Interviewer: The target is the small subunit of exodeoxyribonuclease 7, or possibly one domain of it. Its sequence is: MPKKSESNHFEESINRLEKLVEKMESRETSLEQNLAWFEEGVLLVQKCQEELRISEKRVQKLIKSVDGFKIEDLK

The starting design is an 89-residue minibinder: RSLAELRAAMESMPASPDAVDREATEQLKEILRELLRLLEEDDDEDDEERDERLMEKLRQLLKIQLRMLRMEQEYIYEEIRREIRRRRR

In silico complex, binder last:
Amino acid sequence: MPKKSESNHFEESINRLEKLVEKMESRETSLEQNLAWFEEGVLLVQKCQEELRISEKRVQKLIKSVDGFKIEDLK
Amino acid sequence: RSLAELRAAMESMPASPDAVDREATEQLKEILRELLRLLEEDDDEDDEERDERLMEKLRQLLKIQLRMLRMEQEYIYEEIRREIRRRRR
């Protein structure tokens, strides 16, 4: 059970998003294909943003939890 | 019709300027404004030229989003690094 692979889901999603942009930059694309890739890209952006929000909240909770224990441990 | 779904997808995209560079957020807003203008543009231009400009703006939009995502991730890593440094003697 790779528990740290969940943070790697962000990097995997970023790589997929980068590849989508590269496809949209190729010269053999139509507007209809670019719209489809853009829609997929928006979903990937939303997924990445949610993962970052969860990670940031976890970091802030950890920082506050440690600070709270530190205060009580000071005497 | 697909243009209407594109507009809806763009409006559902969260534009959060919280921990992200303000300059990148301004660029995102300008790209969105130009994209909306292109979607409402008449057929004064050839369809191929309008299509190319639309595709360029779609690419720019995703690229700026990519940059903002990477910057926010770096900010989170910086917070962790600062906490580790505070713990070191």

Where does it sit?

Designer: Mainly, its third helix lies along the target's helices, from Leu31 past Phe38 and Leu52 to Asp67. Nothing here has been made or assayed; structures and binding effects alike are predictions. Edited residues are the binder's, and the partners they touch are the target's. Each round is compared with the parent sequence, the best so far.

Interviewer: The first round combines Leu54→Ile, Leu58→Arg, Leu62→Gln and Tyr75→Phe. Leu54 touches target Leu31, Leu58 meets Leu35 and Phe38, and Leu62 nestles among Leu17, Val21, Met24, Phe38 and Gly41. Tyr75 has no regular partner.

Designer: Predicted affinity is far lower, and no reliable complex emerges. Polar glutamine in a hydrophobic pocket is one suspect, though no edit is isolated.

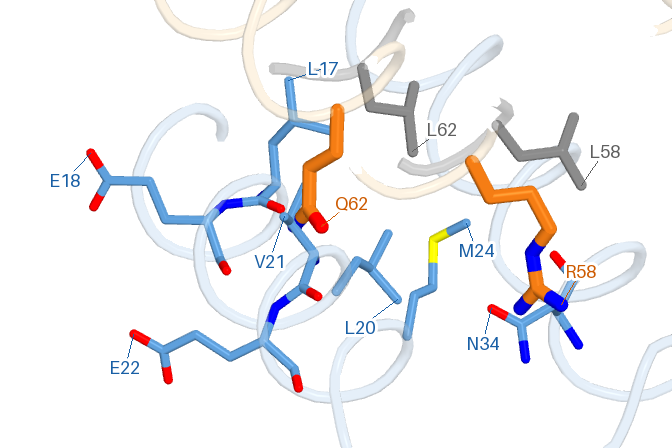
Leu62→Gln and Leu58→Arg overlaid on the parent's pose near target Val21, Met24 and Asn34, with old side chains gray, new ones orange and the target's blue. In every panel, a dashed line is a polar contact in that particular model; some don't hold up in repeat predictions, and the text doesn't count them.

Interviewer: What about Met13→Gln, Leu58→Met, Arg67→Tyr and Glu79→Leu? Met13 grazes target Val42, Leu58 covers Leu35 and Phe38, Arg67 is unpartnered, and Glu79 hydrogen-bonds to Gln60.

Designer: This is expected to be a stronger binder, so all four enter the parent sequence. Met58 adds target Asn34 to its partners and Leu79 rests on Val59, while Gln13 and Tyr67 make no lasting contact. The added nonpolar packing may help, but the credit can't be divided.

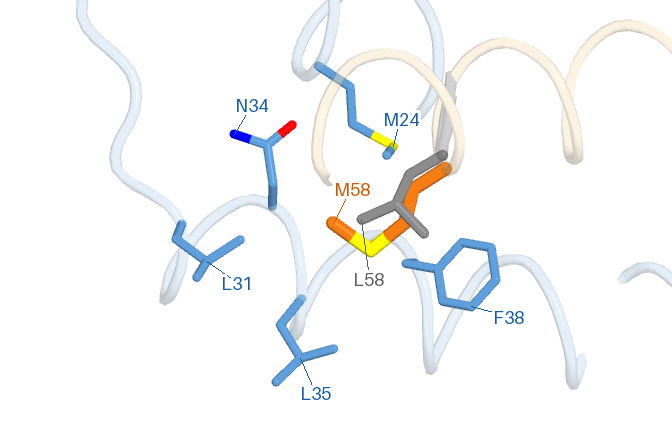
Leu58→Met beside target Asn34, Leu35 and Phe38.

Interviewer: And Glu52→Gln, at a binder position with no steady partner?

Designer: The score is essentially unchanged, and the parent stays. Glutamine finds no partner either, so this charge seems unimportant.

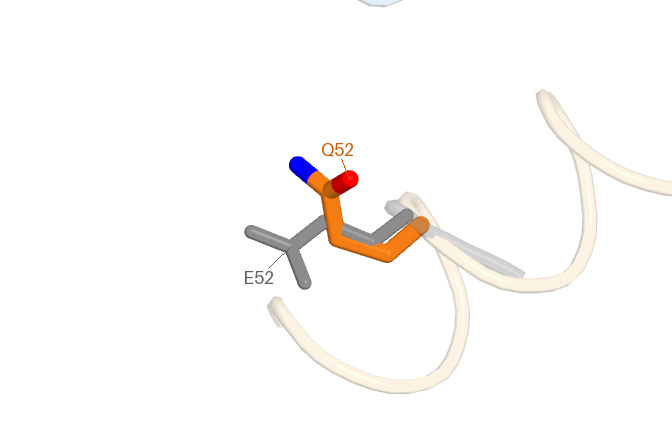
Glu52→Gln, with no target residue near enough to draw.

Interviewer: Leu54 now only brushes target Leu31. What does Leu54→Trp do?

Designer: It lowers predicted affinity. The large ring still just brushes Leu31, and the contacts don't explain the loss.

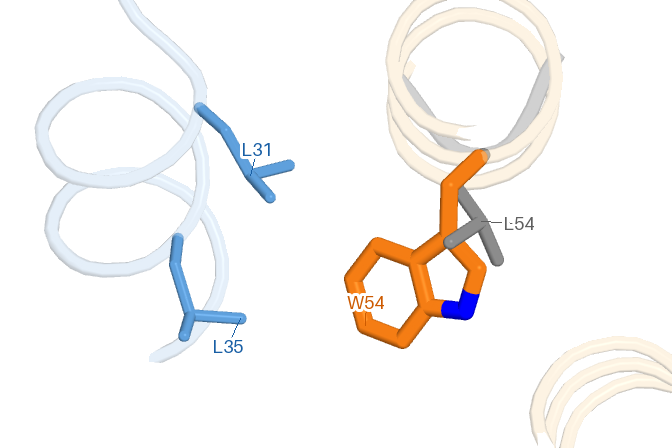
Leu54→Trp near target Leu31 and Leu35.

Interviewer: Take Leu66→Ile, where leucine lies against target Ile14, Leu17 and Glu18.

Designer: Predicted affinity holds level, and the edit isn't kept. Isoleucine loses Ile14 but retains the other two, apparently enough for a similarly sized hydrophobe.

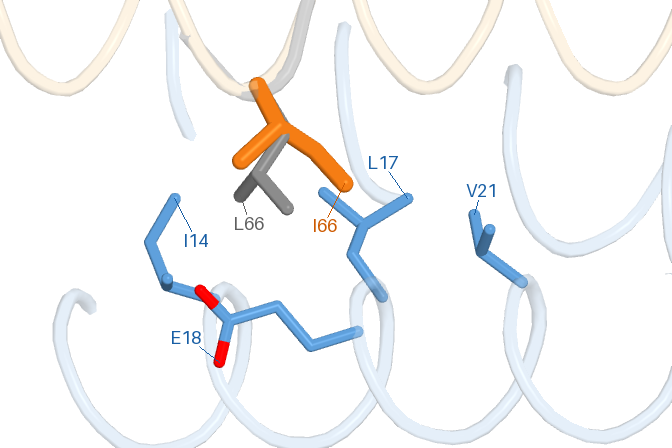
Leu66→Ile beside target Ile14, Leu17 and Glu18.

Interviewer: Arg88 has no consistent target contact. How does Arg88→Ala fare?

Designer: About equally by the score, leaving the parent in place. Neither side chain engages the target.

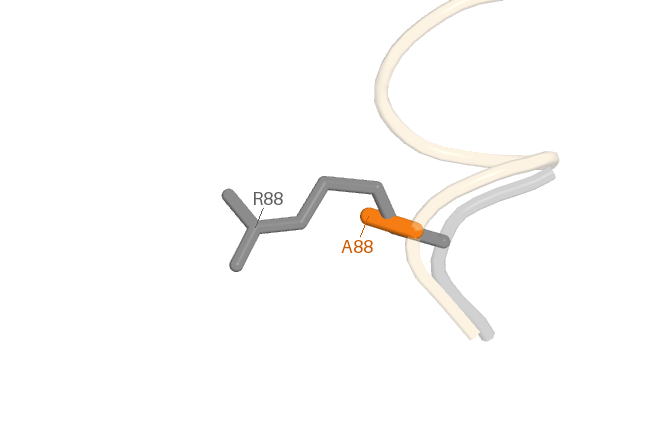
Arg88→Ala, with no target residue within drawing range.

Interviewer: Consider Met58→His, Arg59→Phe, Leu61→Gln and Leu66→Val. Met58 touches target Asn34, Leu35 and Phe38; Arg59 meets Glu25 and hydrogen-bonds to Met24's backbone; Leu61 touches Phe38; Leu66 covers Ile14, Leu17 and Glu18.

Designer: The variant is far inferior by the score, without a trustworthy pose. Removing a hydrogen bond while weakening several nonpolar contacts may be too much at once.

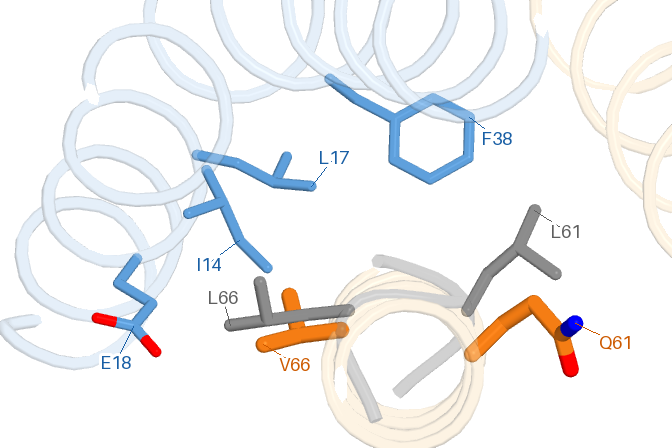
Leu66→Val and Leu61→Gln with target Ile14, Leu17, Glu18 and Phe38.

Interviewer: Now Met55→Lys, Met58→Arg, Leu62→Phe and Leu66→Ile. Both methionines touch target Asn34, with Met55 also on Leu31 and Met58 on Leu35 and Phe38. Leu62 fills the pocket by Met24 and Phe38, and Leu66 lies along Leu17.

Designer: Predicted affinity is higher, making this the parent sequence. Lys55 hydrogen-bonds to target Thr29's backbone and Arg58 to Asn34, both still packing through their carbon chains. Phe62 gains Leu17, Val42 and Val45 but loses Val21, and Ile66 loses Ile14. The new hydrogen bonds plausibly help, though this round can't separate the edits.

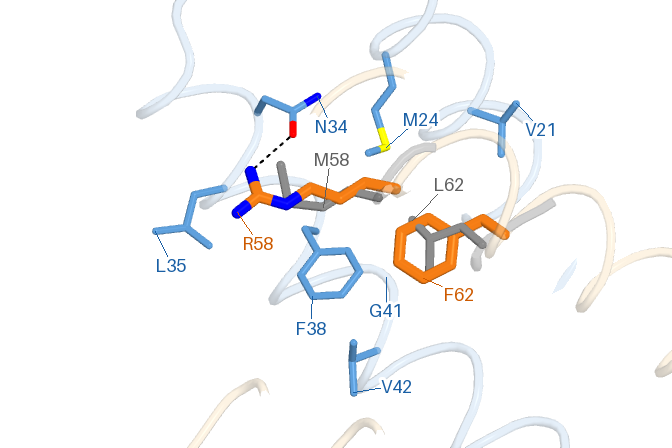
Leu62→Phe and Met58→Arg among target Met24, Asn34, Phe38 and Val42.

Interviewer: What of Asp51→Glu, Lys55→Leu, Leu61→Phe and Gln73→Met? Asp51 touches target Leu31; Lys55 bonds to Thr29 and touches Leu31 and Asn34; Leu61 meets Phe38; Gln73 meets Phe10 and Leu52.

Designer: A much weaker binder is expected. Leu55 keeps only Asn34, while the other three retain their partners. Losing the backbone hydrogen bond may contribute.

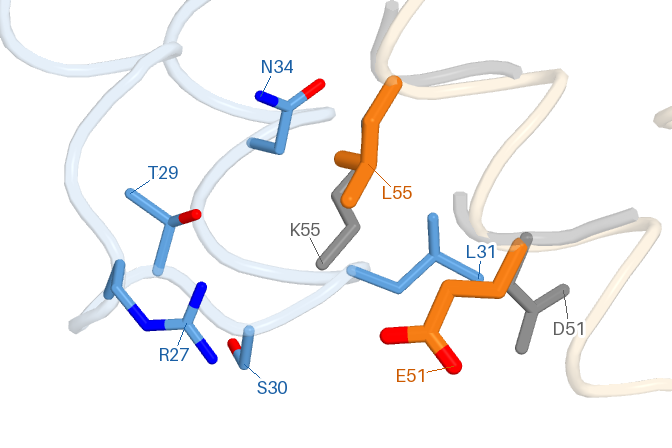
Lys55→Leu and Asp51→Glu near target Thr29, Leu31 and Asn34.

Interviewer: Phe62 contacts target Leu17, Met24, Phe38, Gly41, Val42 and Val45. What happens with Phe62→Leu?

Designer: The result is superior by the score and becomes the parent sequence. Leucine touches fewer residues but regains target Val21, and binder Leu69 recovers Val45. The pocket probably fits leucine better than a rigid ring, so the earlier gain seems to have come despite phenylalanine.

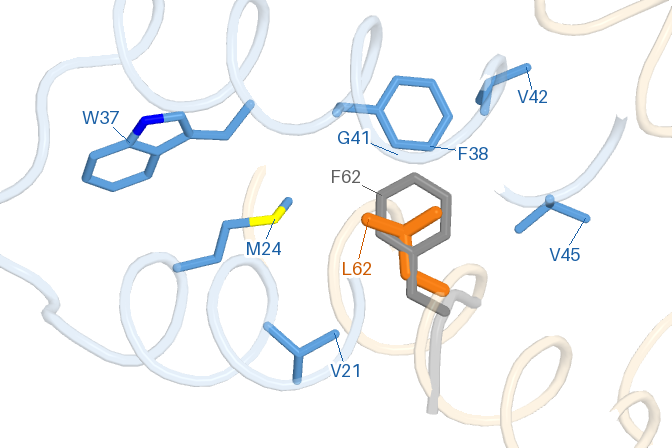
Phe62→Leu among target Val21, Met24, Phe38 and Gly41.

Interviewer: How about Lys55→Ala, Ile66→Tyr, Glu83→Trp and Arg87→Met? Lys55 bonds to target Thr29, Ile66 touches Leu17 and Glu18, Glu83 touches Ile63, and Arg87 touches Val66.

Designer: Predicted affinity is much lower. The pose shifts, Ala55 loses Thr29, and Met87 loses its partner. Tyr66 hydrogen-bonds to target Glu18, but binder Arg70's salt bridge there disappears, as does Arg58's bond to Asn34. One new bond apparently can't repay those losses.

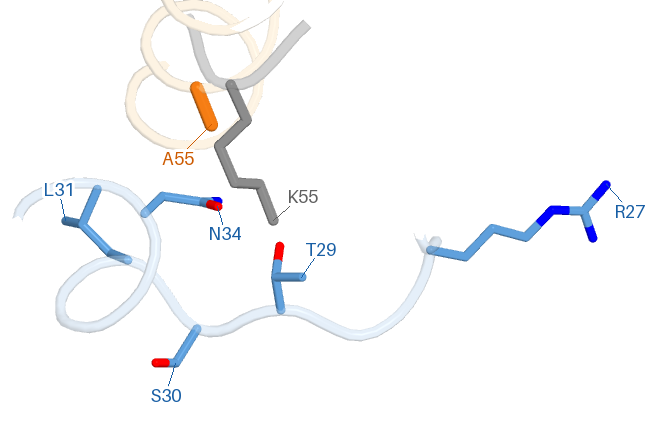
Lys55→Ala near target Thr29, Leu31 and Asn34.

Interviewer: Then Leu54→Lys, Leu61→Ile, Arg70→Leu and Arg87→Leu. Leu54 skims target Leu31, Leu61 meets Phe38, Arg70 forms a salt bridge with Glu18, and Arg87 touches Val66.

Designer: By the score, it is far inferior. The binder moves, and Lys54 and Ile61 lose contact. Leu70 lies against target Ile14 and Glu18 but cannot pair with the charge, a possible cost.

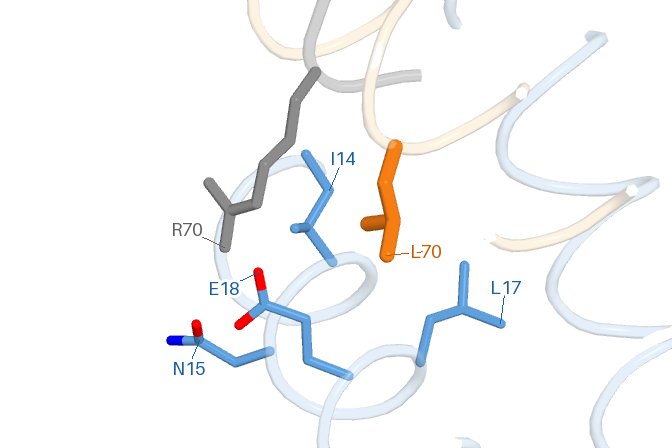
Arg70→Leu beside target Ile14 and Glu18.

Interviewer: Arg58 hydrogen-bonds to target Asn34 and rests on Leu35 and Phe38. What does Arg58→Met give?

Designer: Lower predicted affinity. Methionine touches all three but loses the hydrogen bond. As a lone edit, this suggests arginine's polar tip matters.

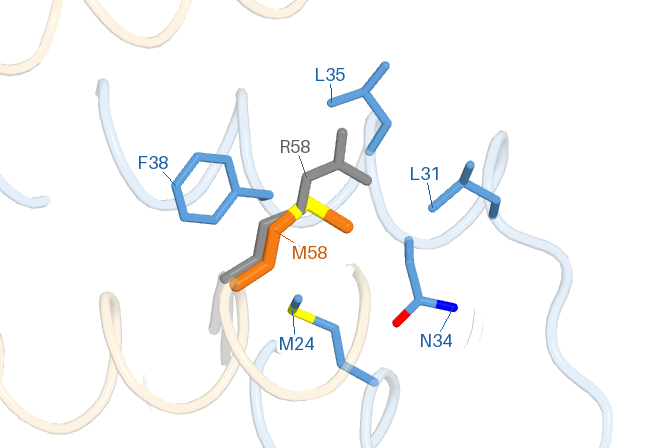
Arg58→Met beside target Asn34, Leu35 and Phe38.

Interviewer: Consider Leu54→Ala, Arg58→Tyr, Lys63→Arg and Glu72→Phe. Leu54 grazes target Leu31, Arg58 bonds to Asn34, Lys63 touches Val21, and Glu72 touches Leu52.

Designer: It is expected to be a far weaker binder. Tyr58 adds target Leu31, Arg63 pairs with Glu25, and Phe72 adds Arg53 and Glu56. Yet the Asn34 hydrogen bond is gone again, which may explain part of the drop.

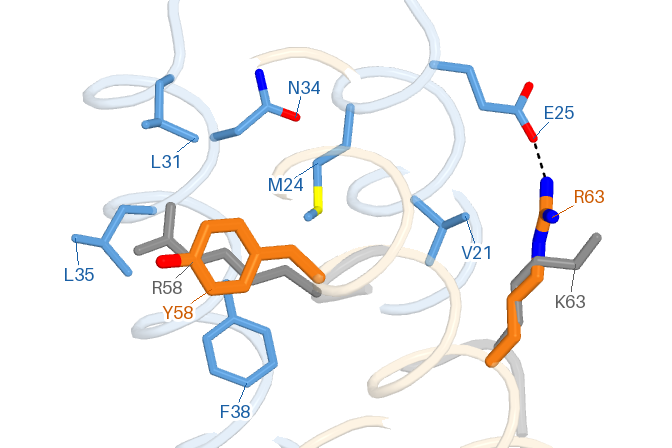
Arg58→Tyr and Lys63→Arg with target Val21, Glu25, Leu31 and Asn34.

Interviewer: And Glu72→Met alone, replacing the glutamate against target Leu52?

Designer: Predicted affinity is far lower, with no dependable pose. That modest contact doesn't explain it, but both variants with a hydrophobe here fare poorly.

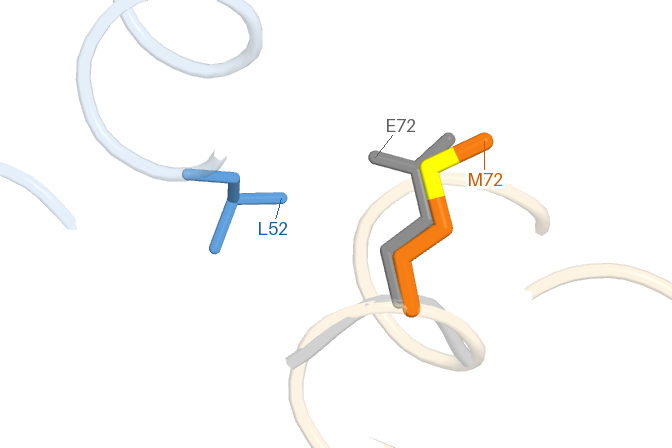
Glu72→Met laid onto the parent's pose beside target Leu52.

Interviewer: What about Ala8→Gly, Leu54→Ile, Leu69→Phe and Tyr75→Trp? Ala8 is unpartnered, Leu54 brushes target Leu31, and Tyr75 brushes Glu56 and Gln60. Leu69 sits among Ile14, Val45, Cys48 and Gln49.

Designer: This one is inferior by the score. Ile54 settles on target Leu31, and Trp75 loses contact. Phe69 trades Ile14 for Phe10 and Leu52, while binder Ile76 loses Leu52. The ring may crowd its neighbours, though glycine could also loosen the first helix.

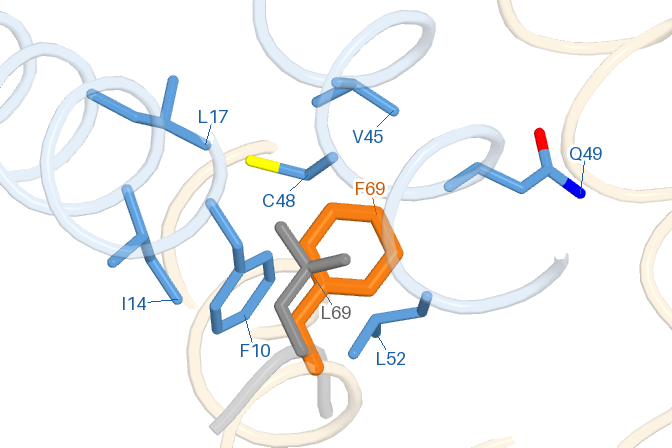
Leu69→Phe among target Phe10, Val45, Cys48 and Leu52.

Interviewer: Arg86 makes a salt bridge with target Asp67. How does Arg86→His do?

Designer: Predicted affinity is about the same, so the parent stands. The bridge vanishes, suggesting this peripheral pair contributes little.

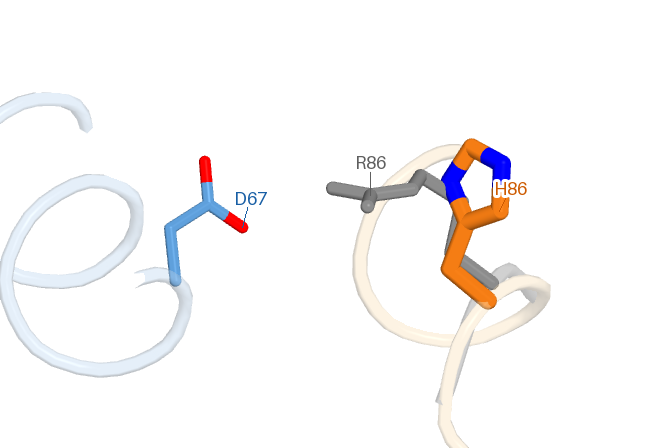
Arg86→His near target Asp67.

Interviewer: Take Ser2→Thr, Ala15→Asn, Leu61→Ile and Leu69→Trp. Ser2 skims target Leu35 and Glu39, Ala15 skims Arg53 and Glu56, Leu61 touches Phe38, and Leu69 occupies the pocket by Cys48.

Designer: A much weaker binder is expected. Thr2 hydrogen-bonds to target Glu39, Asn15 loses contact, Ile61 keeps Phe38, and Trp69 adds Phe10 and Leu52. Excess bulk at 69 is again plausible but unproven.

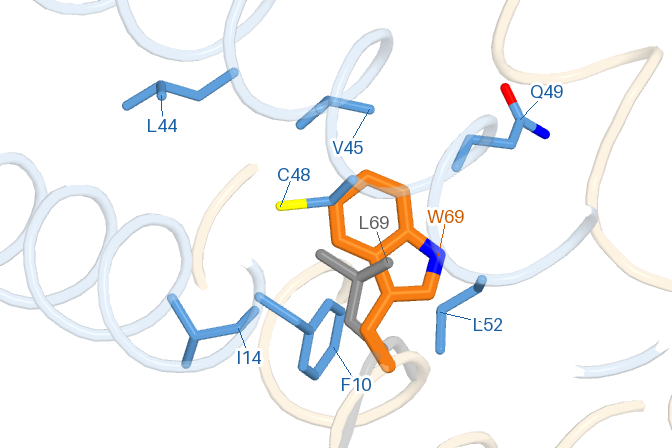
Leu69→Trp among target Phe10, Ile14, Cys48 and Leu52.

Interviewer: And Leu62→Pro, Ile66→Val, Leu69→Phe and Arg87→Lys? The leucines fill their pockets by target Phe38 and Cys48, Ile66 touches Leu17 and Glu18, and Arg87 touches Val66.

Designer: Predicted affinity is far lower, and the complex can't be placed reliably. Proline lacks the backbone NH a helix needs, making it the leading suspect.

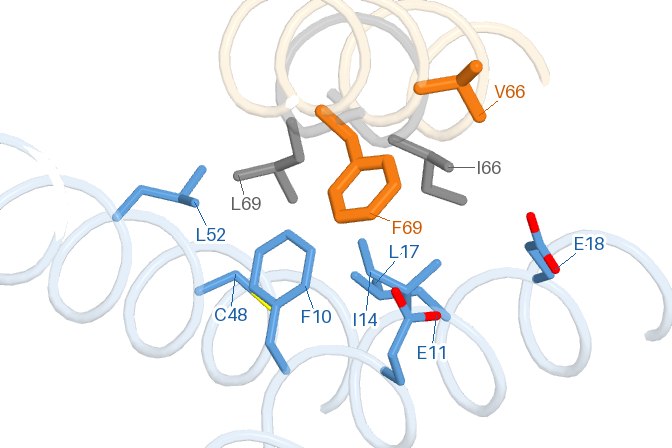
Leu69→Phe and Ile66→Val laid onto the parent's pose near target Ile14, Leu17 and Cys48.

Interviewer: Which design comes out best overall?

Designer: The one from the Phe62→Leu round, far superior to the start by the score, with a confidently predicted interface. It carries Met13→Gln, Met55→Lys, Leu58→Arg, Leu66→Ile, Arg67→Tyr and Glu79→Leu: RSLAELRAAMESQPASPDAVDREATEQLKEILRELLRLLEEDDDEDDEERDERLKEKRRQLLKIQIYMLRMEQEYIYELIRREIRRRRR

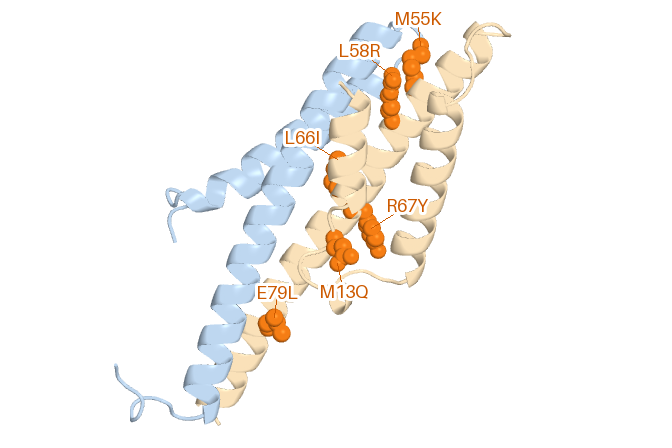
The final complex, target pale blue and binder pale orange, with side chains that differ from the start as orange spheres.

Interviewer: So what does this target want from a binder?

Designer: The predictions favor a helix with medium-sized aliphatic side chains at its centre: Leu62 between target Val21, Met24 and Phe38, leucine or isoleucine at 66 against Leu17, and probably Leu61 on Phe38 and Leu69 by Cys48. Alongside, they favor long side chains that both pack and hydrogen-bond: Arg58 to target Asn34 and, less certainly, Lys55 to Thr29's backbone. Keep binder Glu72 and probably Arg70's salt bridge to target Glu18; positions 52, 86 and 88 look tolerant.

The predictions argue against phenylalanine at 62, tryptophan at 54 and methionine at 58 or 72. From combined edits only, they also discourage glutamine or proline at 62 and aromatic rings at 69. Touching more of the target does not by itself raise predicted affinity.